Engineer: The target is alpha-amylase from Mycobacterium tuberculosis, possibly just one domain of it: MQPFITRLNIIRRLHPAFQQLRTIHFHHVDNDALLAYSKFDPATGDCVLVVVTLNAFGPEEATLWLDMAALGMEDYDRFWVRDEITGEEYQWGQANYIRIDPARAVAHIINMPAVPYESRNTLLRRR

The starting minibinder is: DSEKEKEKFLKRLKKELENELDEEGAKEVWNMLLEFVKLLDKSGNAKKALKEVKNKYSGKGVSKEKMDMFKSLVSELVIFMYVVFGSFPNQ

Structure prediction before any mutation:
């Protein structure tokens, strides 16, 4: 319990995106037991994506369909991400397989590529 | 004490919300979260609790921005409850 709480607090301190409520964007997941949302920090472009399960009892899986424009990206872009909890790296694009098992972890916290400087003000105005 | 930890956590969430919205908007989103907590405590079913609050406040014309903020706070609360309590209330 405490090592995971400590890890979350460290991740929050490392990512100014977690301080933002105005840049929240929910992405489509084809399983309604899962929520997936991104946040970015307008000052730095720091971007995180959080996947959380609403099912305490068993694993859930889905395809995560990213709204690429909300991330300052083109639909065809591919990029590397890092899970801040596990340290694992994946190559992602618009459509990504996700799996969450509450027995192992109740959330993924994904370090996304920084939102490009030229996109940040445009994305803020859409809110 | 897990109840004290929950109170500290909720205080932090409320402060973050008040930093982003005016008093009226923050109060509305906070009330949505409190209703979610009540429903979750009663049923132990986060998916059902979320759906009920979403349906109620969508019918009242709550903005997409406030709904998204609400859902983000639900996500943080769910993570907190798993981490602190090991599951939802009826587990």
């Amino acid at each position: 319990m405490q090592p995971f709480i400590t890890r979350l607090n460290i991740i929050r301190r490392l990512h100014p995106a977690f301080q933002q409520l105005r840049t929240i964007h929910f992405h489509h997941v084809d399983n309604d037991a899962l929520l997936a949302y991104s946040k970015f920090d307008p000052a730095t472009g720091d971007c995180v994506l959080v996947v959380v399960t609403l099912n305490a009892f068993g694993p859930e899986e889905a395809t995560l369909w990213l709204d690429m424009a909300a991330l300052g990206m083109e639909d065809y872009d591919r990029f590397w991400v890092r899970d801040e909890i596990t340290g694992e790296e994946y190559q992602w694009g618009q459509a990504n397989y996700i799996r969450i098992d509450p027995a192992r972890a109740v959330a993924h916290i994904i370090n996304m590529p920084a939102v490009p400087y030229e996109s940040r003000n445009t994305l803020l105005r859409r809110r | 004490d897990s109840e004290k930890e929950k109170e500290k956590f909720l205080k932090r969430l409320k402060k973050e919300l008040e930093n982003e919205l005016d008093e009226e908007g923050a109060k509305e989103v906070w009330n949505m979260l409190l209703e979610f907590v009540k429903l979750l405590d009663k049923s132990g079913n986060a998916k059902k609790a979320l759906k009920e609050v979403k349906n109620k406040y969508s019918g009242k014309g709550v903005s997409k921005e406030k709904m998204d903020m609400f859902k983000s706070l639900v996500s943080e609360l769910v993570i907190f409850m798993y981490v602190v309590f090991g599951s939802f209330p009826n587990q």

Analyst: Every structure and binding effect discussed here is computed, not measured.

Engineer: The first design combines Met69→Gln and Ser75→Pro, both in the binder's fourth helix. What happens?

Analyst: Predicted affinity is far lower, so the starting sequence remains our template, the best design so far. Met69 lies against the target's Leu21 and Ser75 against its Tyr37, but after the replacements the binder cannot be placed reliably. Proline may disrupt the helix and glutamine may weaken a hydrophobic contact, though their effects cannot be separated.

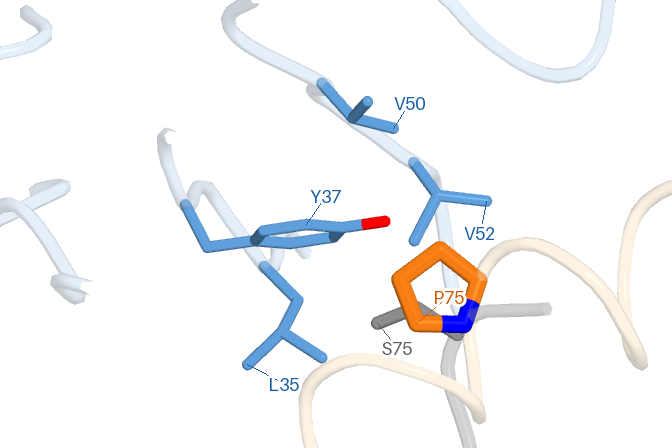
Ser75→Pro near the target's Leu35, Tyr37, Val50 and Val52, with the old side chain gray, the new one orange and target residues blue. Each close-up shows one of several predicted models, with close polar atoms joined by dashes; the description keeps to bonds found in a majority of the models.

Engineer: What about Ser75→Ala together with Tyr82→Ser, further along that helix?

Analyst: The modelled interface improves greatly, and this design becomes the template. Ala75 keeps the contact with the target's Tyr37 and adds Val52. Ser82 still meets the target's Val106, but gives up the tyrosine's packing and hydrogen bond at Ala56. Alanine may suit the helix and its nonpolar neighbours, or removing a bulky ring may let the binder settle better; neither replacement can take the credit alone.

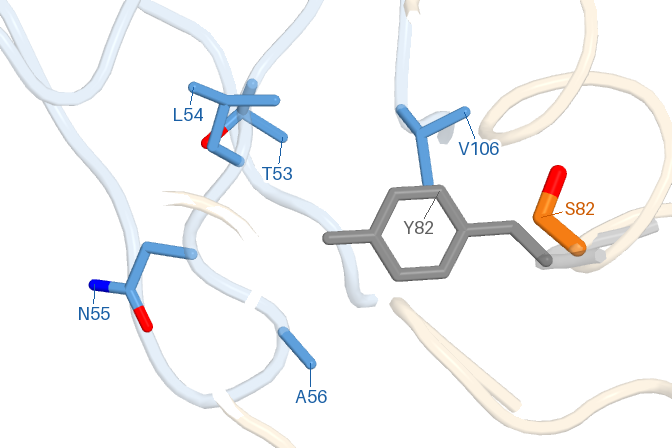
Tyr82→Ser beside the target's Leu54, Ala56 and Val106.

Engineer: How does Ile79→Glu fare, in the same helix?

Analyst: Predicted affinity is much lower. Isoleucine rests against the target's Ala107; glutamate keeps that contact, reaches Leu8 and forms a salt bridge with the target's Arg12. Elsewhere, the binder's Glu20 and Glu65 lose polar links to the target's Arg22. Putting a charge among mostly hydrophobic residues probably costs more than the new bridge repays.

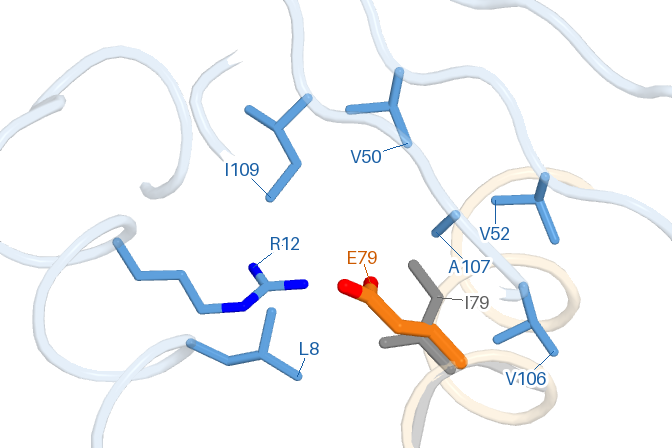
Ile79→Glu among the target's Leu8, Arg12, Val52 and Ala107.

Engineer: And the pair Leu17→Val, in the binder's first helix, and Leu50→Ile, in its third?

Analyst: The modelled interface deteriorates. Position 17 only grazes the target's Leu21 with either residue, while position 50 trades the target's Leu35 for Leu54. The lost contact could matter, as could the weaker helix preference of side chains branched close to the backbone. Either replacement might be responsible, and both are dropped.

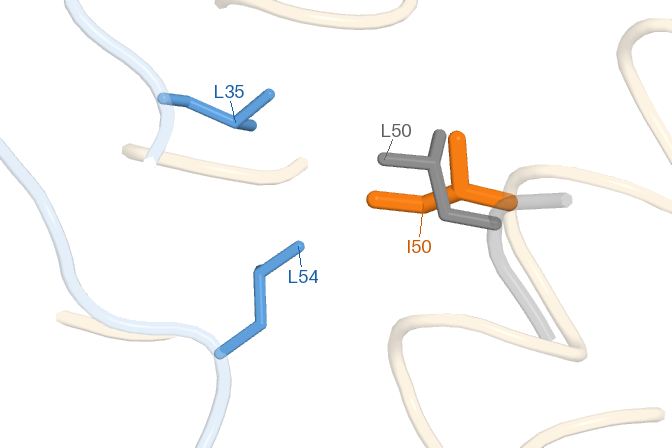
Leu50→Ile near the target's Leu35 and Leu54.

Engineer: Back in the fourth helix, what does Val78→Ile do?

Analyst: It gives higher predicted affinity and joins the template. Valine touches the target's Val52, whereas isoleucine spans both Val52 and Val106. The extra carbon plausibly fills spare room between these hydrophobic side chains.

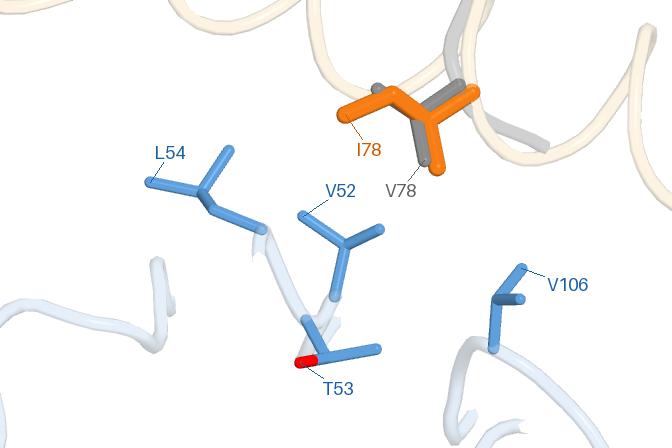
Val78→Ile beside the target's Val52, Leu54 and Val106.

Engineer: What follows from Ala75→Asp?

Analyst: The modelled interface deteriorates sharply, and the template stands. Alanine sits against the target's Tyr37 and Val52; with aspartate, no dependable bound arrangement emerges. A likely explanation is that this snug, largely nonpolar site cannot compensate a carboxylate for losing its surrounding water.

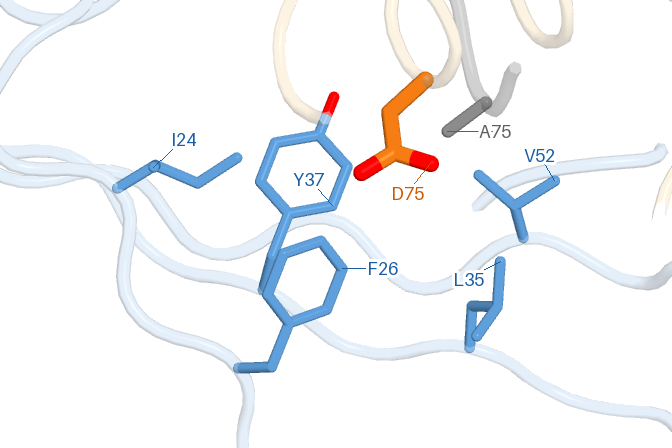
Ala75→Asp facing the target's Leu35, Tyr37 and Val52.

Engineer: One helical turn earlier, how about Ser72→Tyr?

Analyst: Predicted affinity is about the same, so serine stays. Serine meets only the target's Tyr37, while tyrosine also covers Leu21, Ile24 and Phe26 and hydrogen-bonds to Lys39. However, the binder's Ala75 loses Tyr37, and the polar links from Glu20 and Glu65 to the target's Arg22 disappear. Accommodating the large ring may offset what it gains.

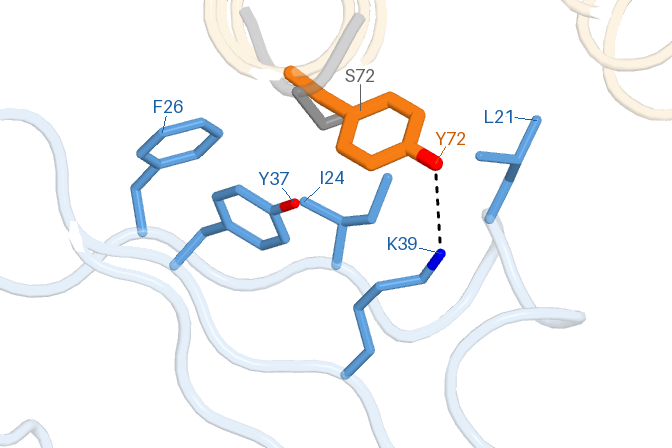
Ser72→Tyr among the target's Leu21, Ile24, Phe26, Tyr37 and Lys39.

Engineer: Does Ala49→Ser, in the third helix, make a difference?

Analyst: The modelled interface is essentially unchanged, and the template keeps alanine. Neither residue makes lasting contact with the target, so the added hydroxyl has no evident partner there.

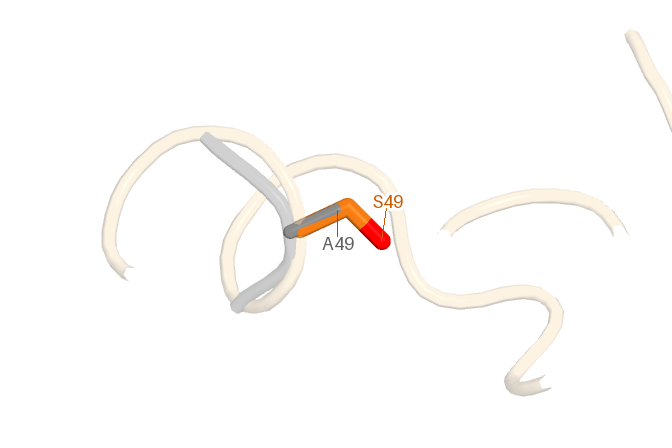
Ala49→Ser, with no target residue close enough to be drawn.

Engineer: What about Glu65→Ser, early in the fourth helix?

Analyst: Predicted affinity holds level, and the replacement is not adopted. Glutamate forms a salt bridge with the target's Arg22, whereas serine merely brushes its Arg127. That bridge seems dispensable, perhaps because water competes well for such charges.

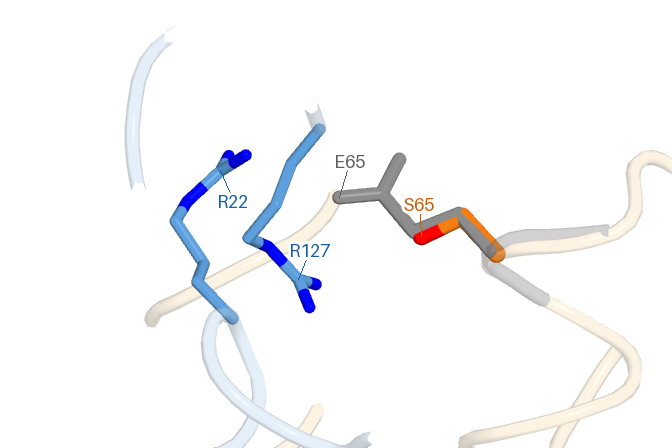
Glu65→Ser near the target's Arg22 and Arg127.

Engineer: And Ala75→Gly?

Analyst: There is little change in the modelled interface, so alanine remains. Without the methyl group, contact with the target's Tyr37 and Val52 becomes faint, although the binder's Ser72 gains a hydrogen bond to Tyr37 involving the backbone. That may compensate, or smallness may matter more here than packing.

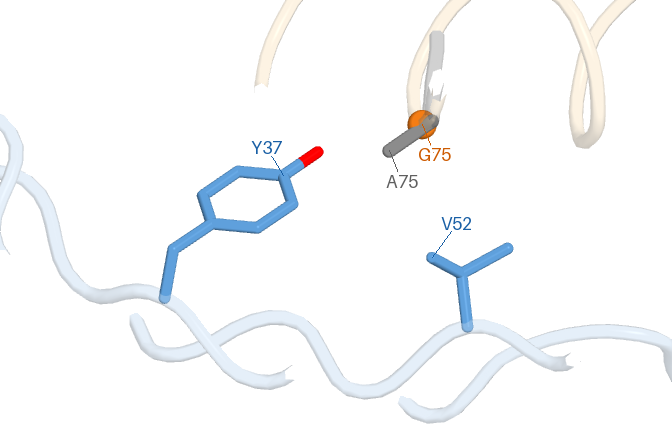
Ala75→Gly opposite the target's Tyr37 and Val52.

Engineer: How does Ser72→Val turn out?

Analyst: Predicted affinity is higher, making this design the template. Valine retains serine's contact with the target's Tyr37 and adds Ile24 and Phe26. The binder's Glu16 and Leu17 also settle against the target's Leu21, though a hydrogen bond and a salt bridge to its Arg22 are lost. A compact hydrophobic group appears to fit this patch without needing the room that tyrosine does.

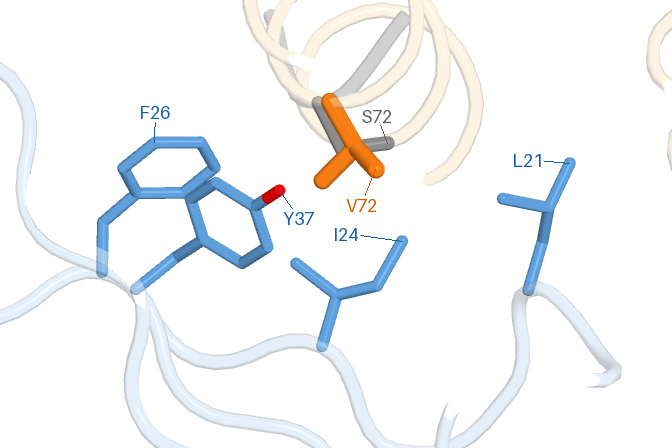
Ser72→Val beside the target's Leu21, Ile24, Phe26 and Tyr37.

Engineer: What comes of Asp68→Glu, a turn before it?

Analyst: The modelled interface is much as before, and aspartate stays. It lies against the target's Ile24 and Phe26, while the longer glutamate keeps the charge but meets only Phe26. The Ile24 contact apparently contributes little from this position.

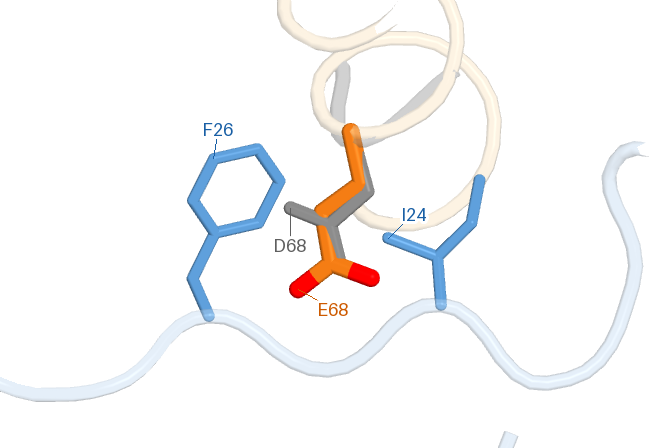
Asp68→Glu near the target's Ile24 and Phe26.

Engineer: And Ala46→Pro, in the third helix?

Analyst: Predicted affinity hardly moves, leaving the template as it is. Both residues touch the target's Leu54. Proline is probably tolerated because this position lies near the start of the helix, where its missing backbone NH matters less.

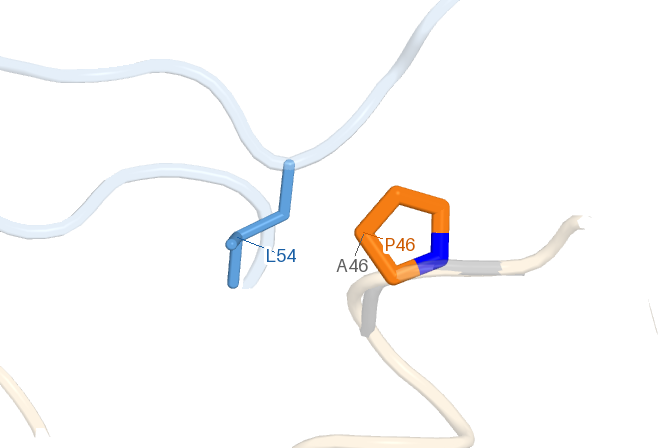
Ala46→Pro next to the target's Leu54.

Engineer: What does Leu73→Met do in the fourth helix?

Analyst: It leaves the modelled interface about level and is not carried forward. Leucine only skims the target's Leu21, whereas flexible methionine rests against it, and so does the binder's Val72. Meanwhile the binder's Met69 loses that same partner, suggesting that hydrophobic contact is mostly redistributed.

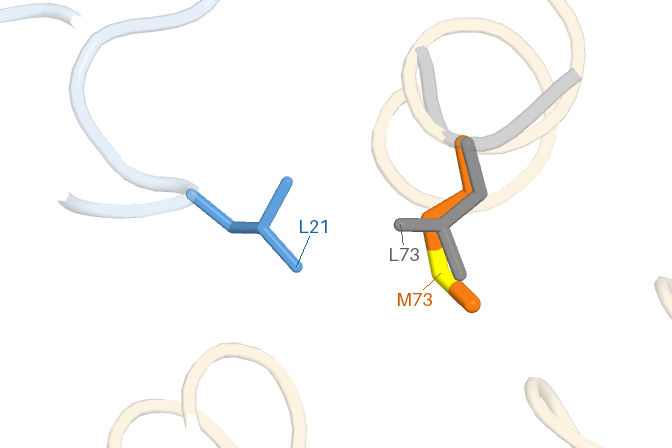
Leu73→Met beside the target's Leu21.

Engineer: What if Ala75→Ser restores the starting residue?

Analyst: Predicted affinity is similar, and alanine is retained. Serine keeps the contacts with the target's Tyr37 and Val52 and adds a hydrogen bond to Tyr37, so a small neutral hydroxyl seems acceptable. This hints that Tyr82→Ser mattered more in the earlier pair, but the template has changed since then.

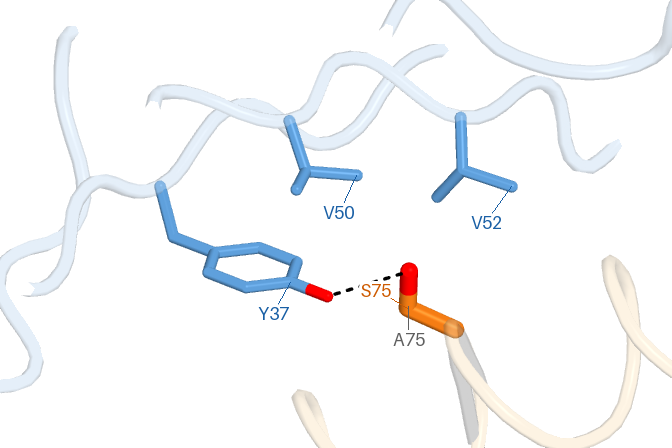
Ala75→Ser near the target's Tyr37, Val50 and Val52.

Engineer: Late in that helix, how about Val83→Thr?

Analyst: No clear change appears in the modelled interface, so valine stays. Both residues contact Phe4, Ile5 and Leu8 on a target helix. Threonine has nearly the same branched shape, which presumably preserves the fit despite its hydroxyl.

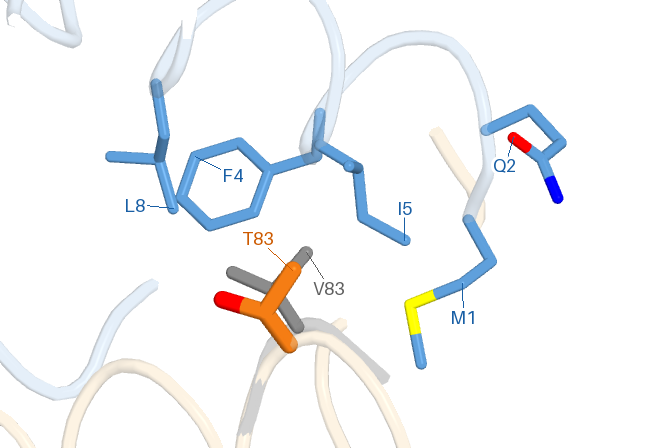
Val83→Thr against the target's Phe4, Ile5 and Leu8.

Engineer: How does Leu50→Phe compare?

Analyst: Predicted affinity is roughly equal, and the template keeps leucine. Either side chain reaches the target's Leu35 and Leu54. With phenylalanine, the binder's Lys47 exchanges packing against Leu54 for a backbone hydrogen bond, and its Lys51 forms a salt bridge with the target's Asp32. The ring seems to fit, but these adjustments bring no net benefit.

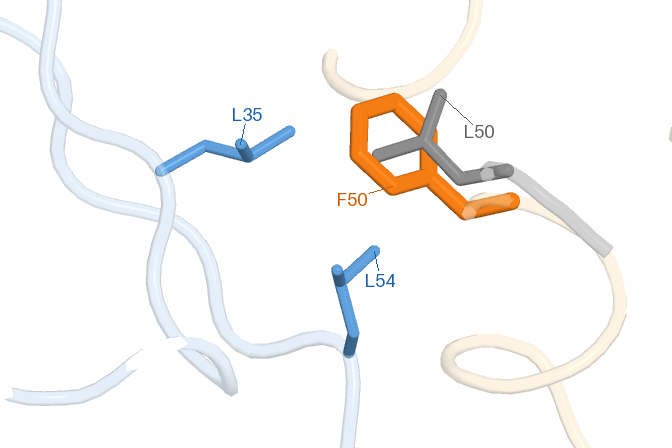
Leu50→Phe beside the target's Leu35 and Leu54.

Engineer: What happens with Ile79→Asp?

Analyst: The modelled interface deteriorates severely, so isoleucine remains. It touches the target's Leu8 and Ala107, while aspartate keeps only Ala107 and forms no salt bridge. The binder also loses contacts with the target's Leu21, Arg22 and Tyr37. As with glutamate, the likely problem is a negative charge in hydrophobic surroundings.

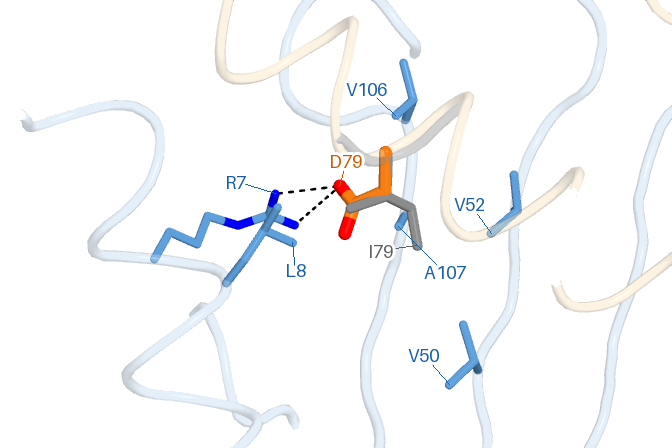
Ile79→Asp among the target's Leu8, Val52, Val106 and Ala107.

Engineer: And Val72→Ala?

Analyst: Predicted affinity is lower, and valine is kept. Alanine still meets the target's Ile24 and Tyr37 but no longer reaches Phe26. Taken with serine and tyrosine, this suggests that the site rewards enough nonpolar bulk to reach that ring, while much more bulk cancels the advantage.

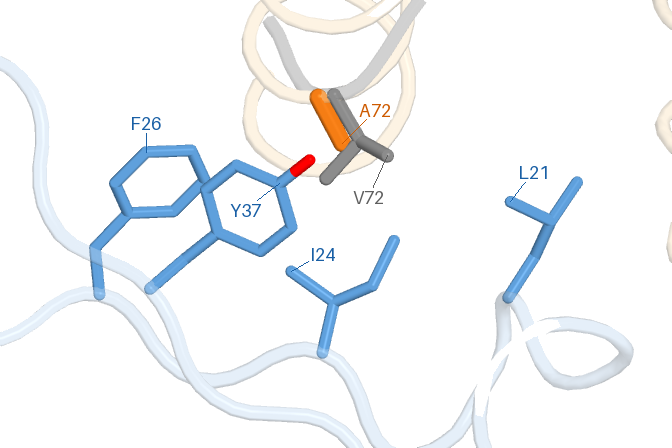
Val72→Ala near the target's Ile24, Phe26 and Tyr37.

Engineer: Which design is best overall?

Analyst: The one carrying Ser72→Val, Ser75→Ala, Val78→Ile and Tyr82→Ser. Its predicted affinity is far higher than the starting binder's, and its interface is modelled with confidence.

Its sequence is: DSEKEKEKFLKRLKKELENELDEEGAKEVWNMLLEFVKLLDKSGNAKKALKEVKNKYSGKGVSKEKMDMFKVLVAELIIFMSVVFGSFPNQ

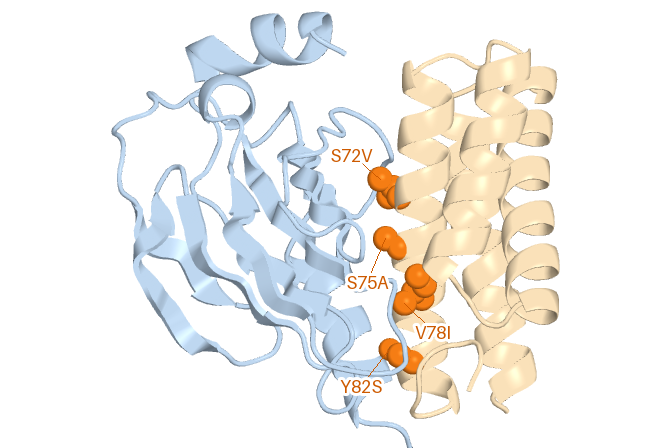
The final complex, with the target pale blue, the binder pale orange and side chains that differ from the start shown as orange spheres.

Engineer: What does this target want from a binder?

Analyst: The predictions favor a helix, here the binder's fourth, presenting well-sized, mostly hydrophobic side chains. Valine suits position 72, against the target's Ile24, Phe26 and Tyr37. Position 75 wants something small and uncharged opposite Tyr37 and Val52, with alanine, serine and glycine all comparable. Isoleucine suits position 78, between Val52 and Val106, and position 79, near Leu8 and Ala107. Serine at 82 is favored, though only as part of a pair of replacements, and position 83 accepts valine or threonine.

Around this helix, leucine or phenylalanine at binder position 50 covers the target's Leu35 and Leu54. The binder's Phe88 lies along the target's Thr53 to Ala56, and its Glu20, Lys47 and Glu76 form salt bridges with the target's Arg22, Asp32 and Lys39 respectively, although the importance of those four residues is untested.

The predictions argue against acidic residues at binder positions 75 and 79, against shrinking Val72 and, less certainly, against proline in the middle of that helix. Extra hydrogen bonds and salt bridges do not by themselves raise predicted affinity, and a close nonpolar fit is the better guide.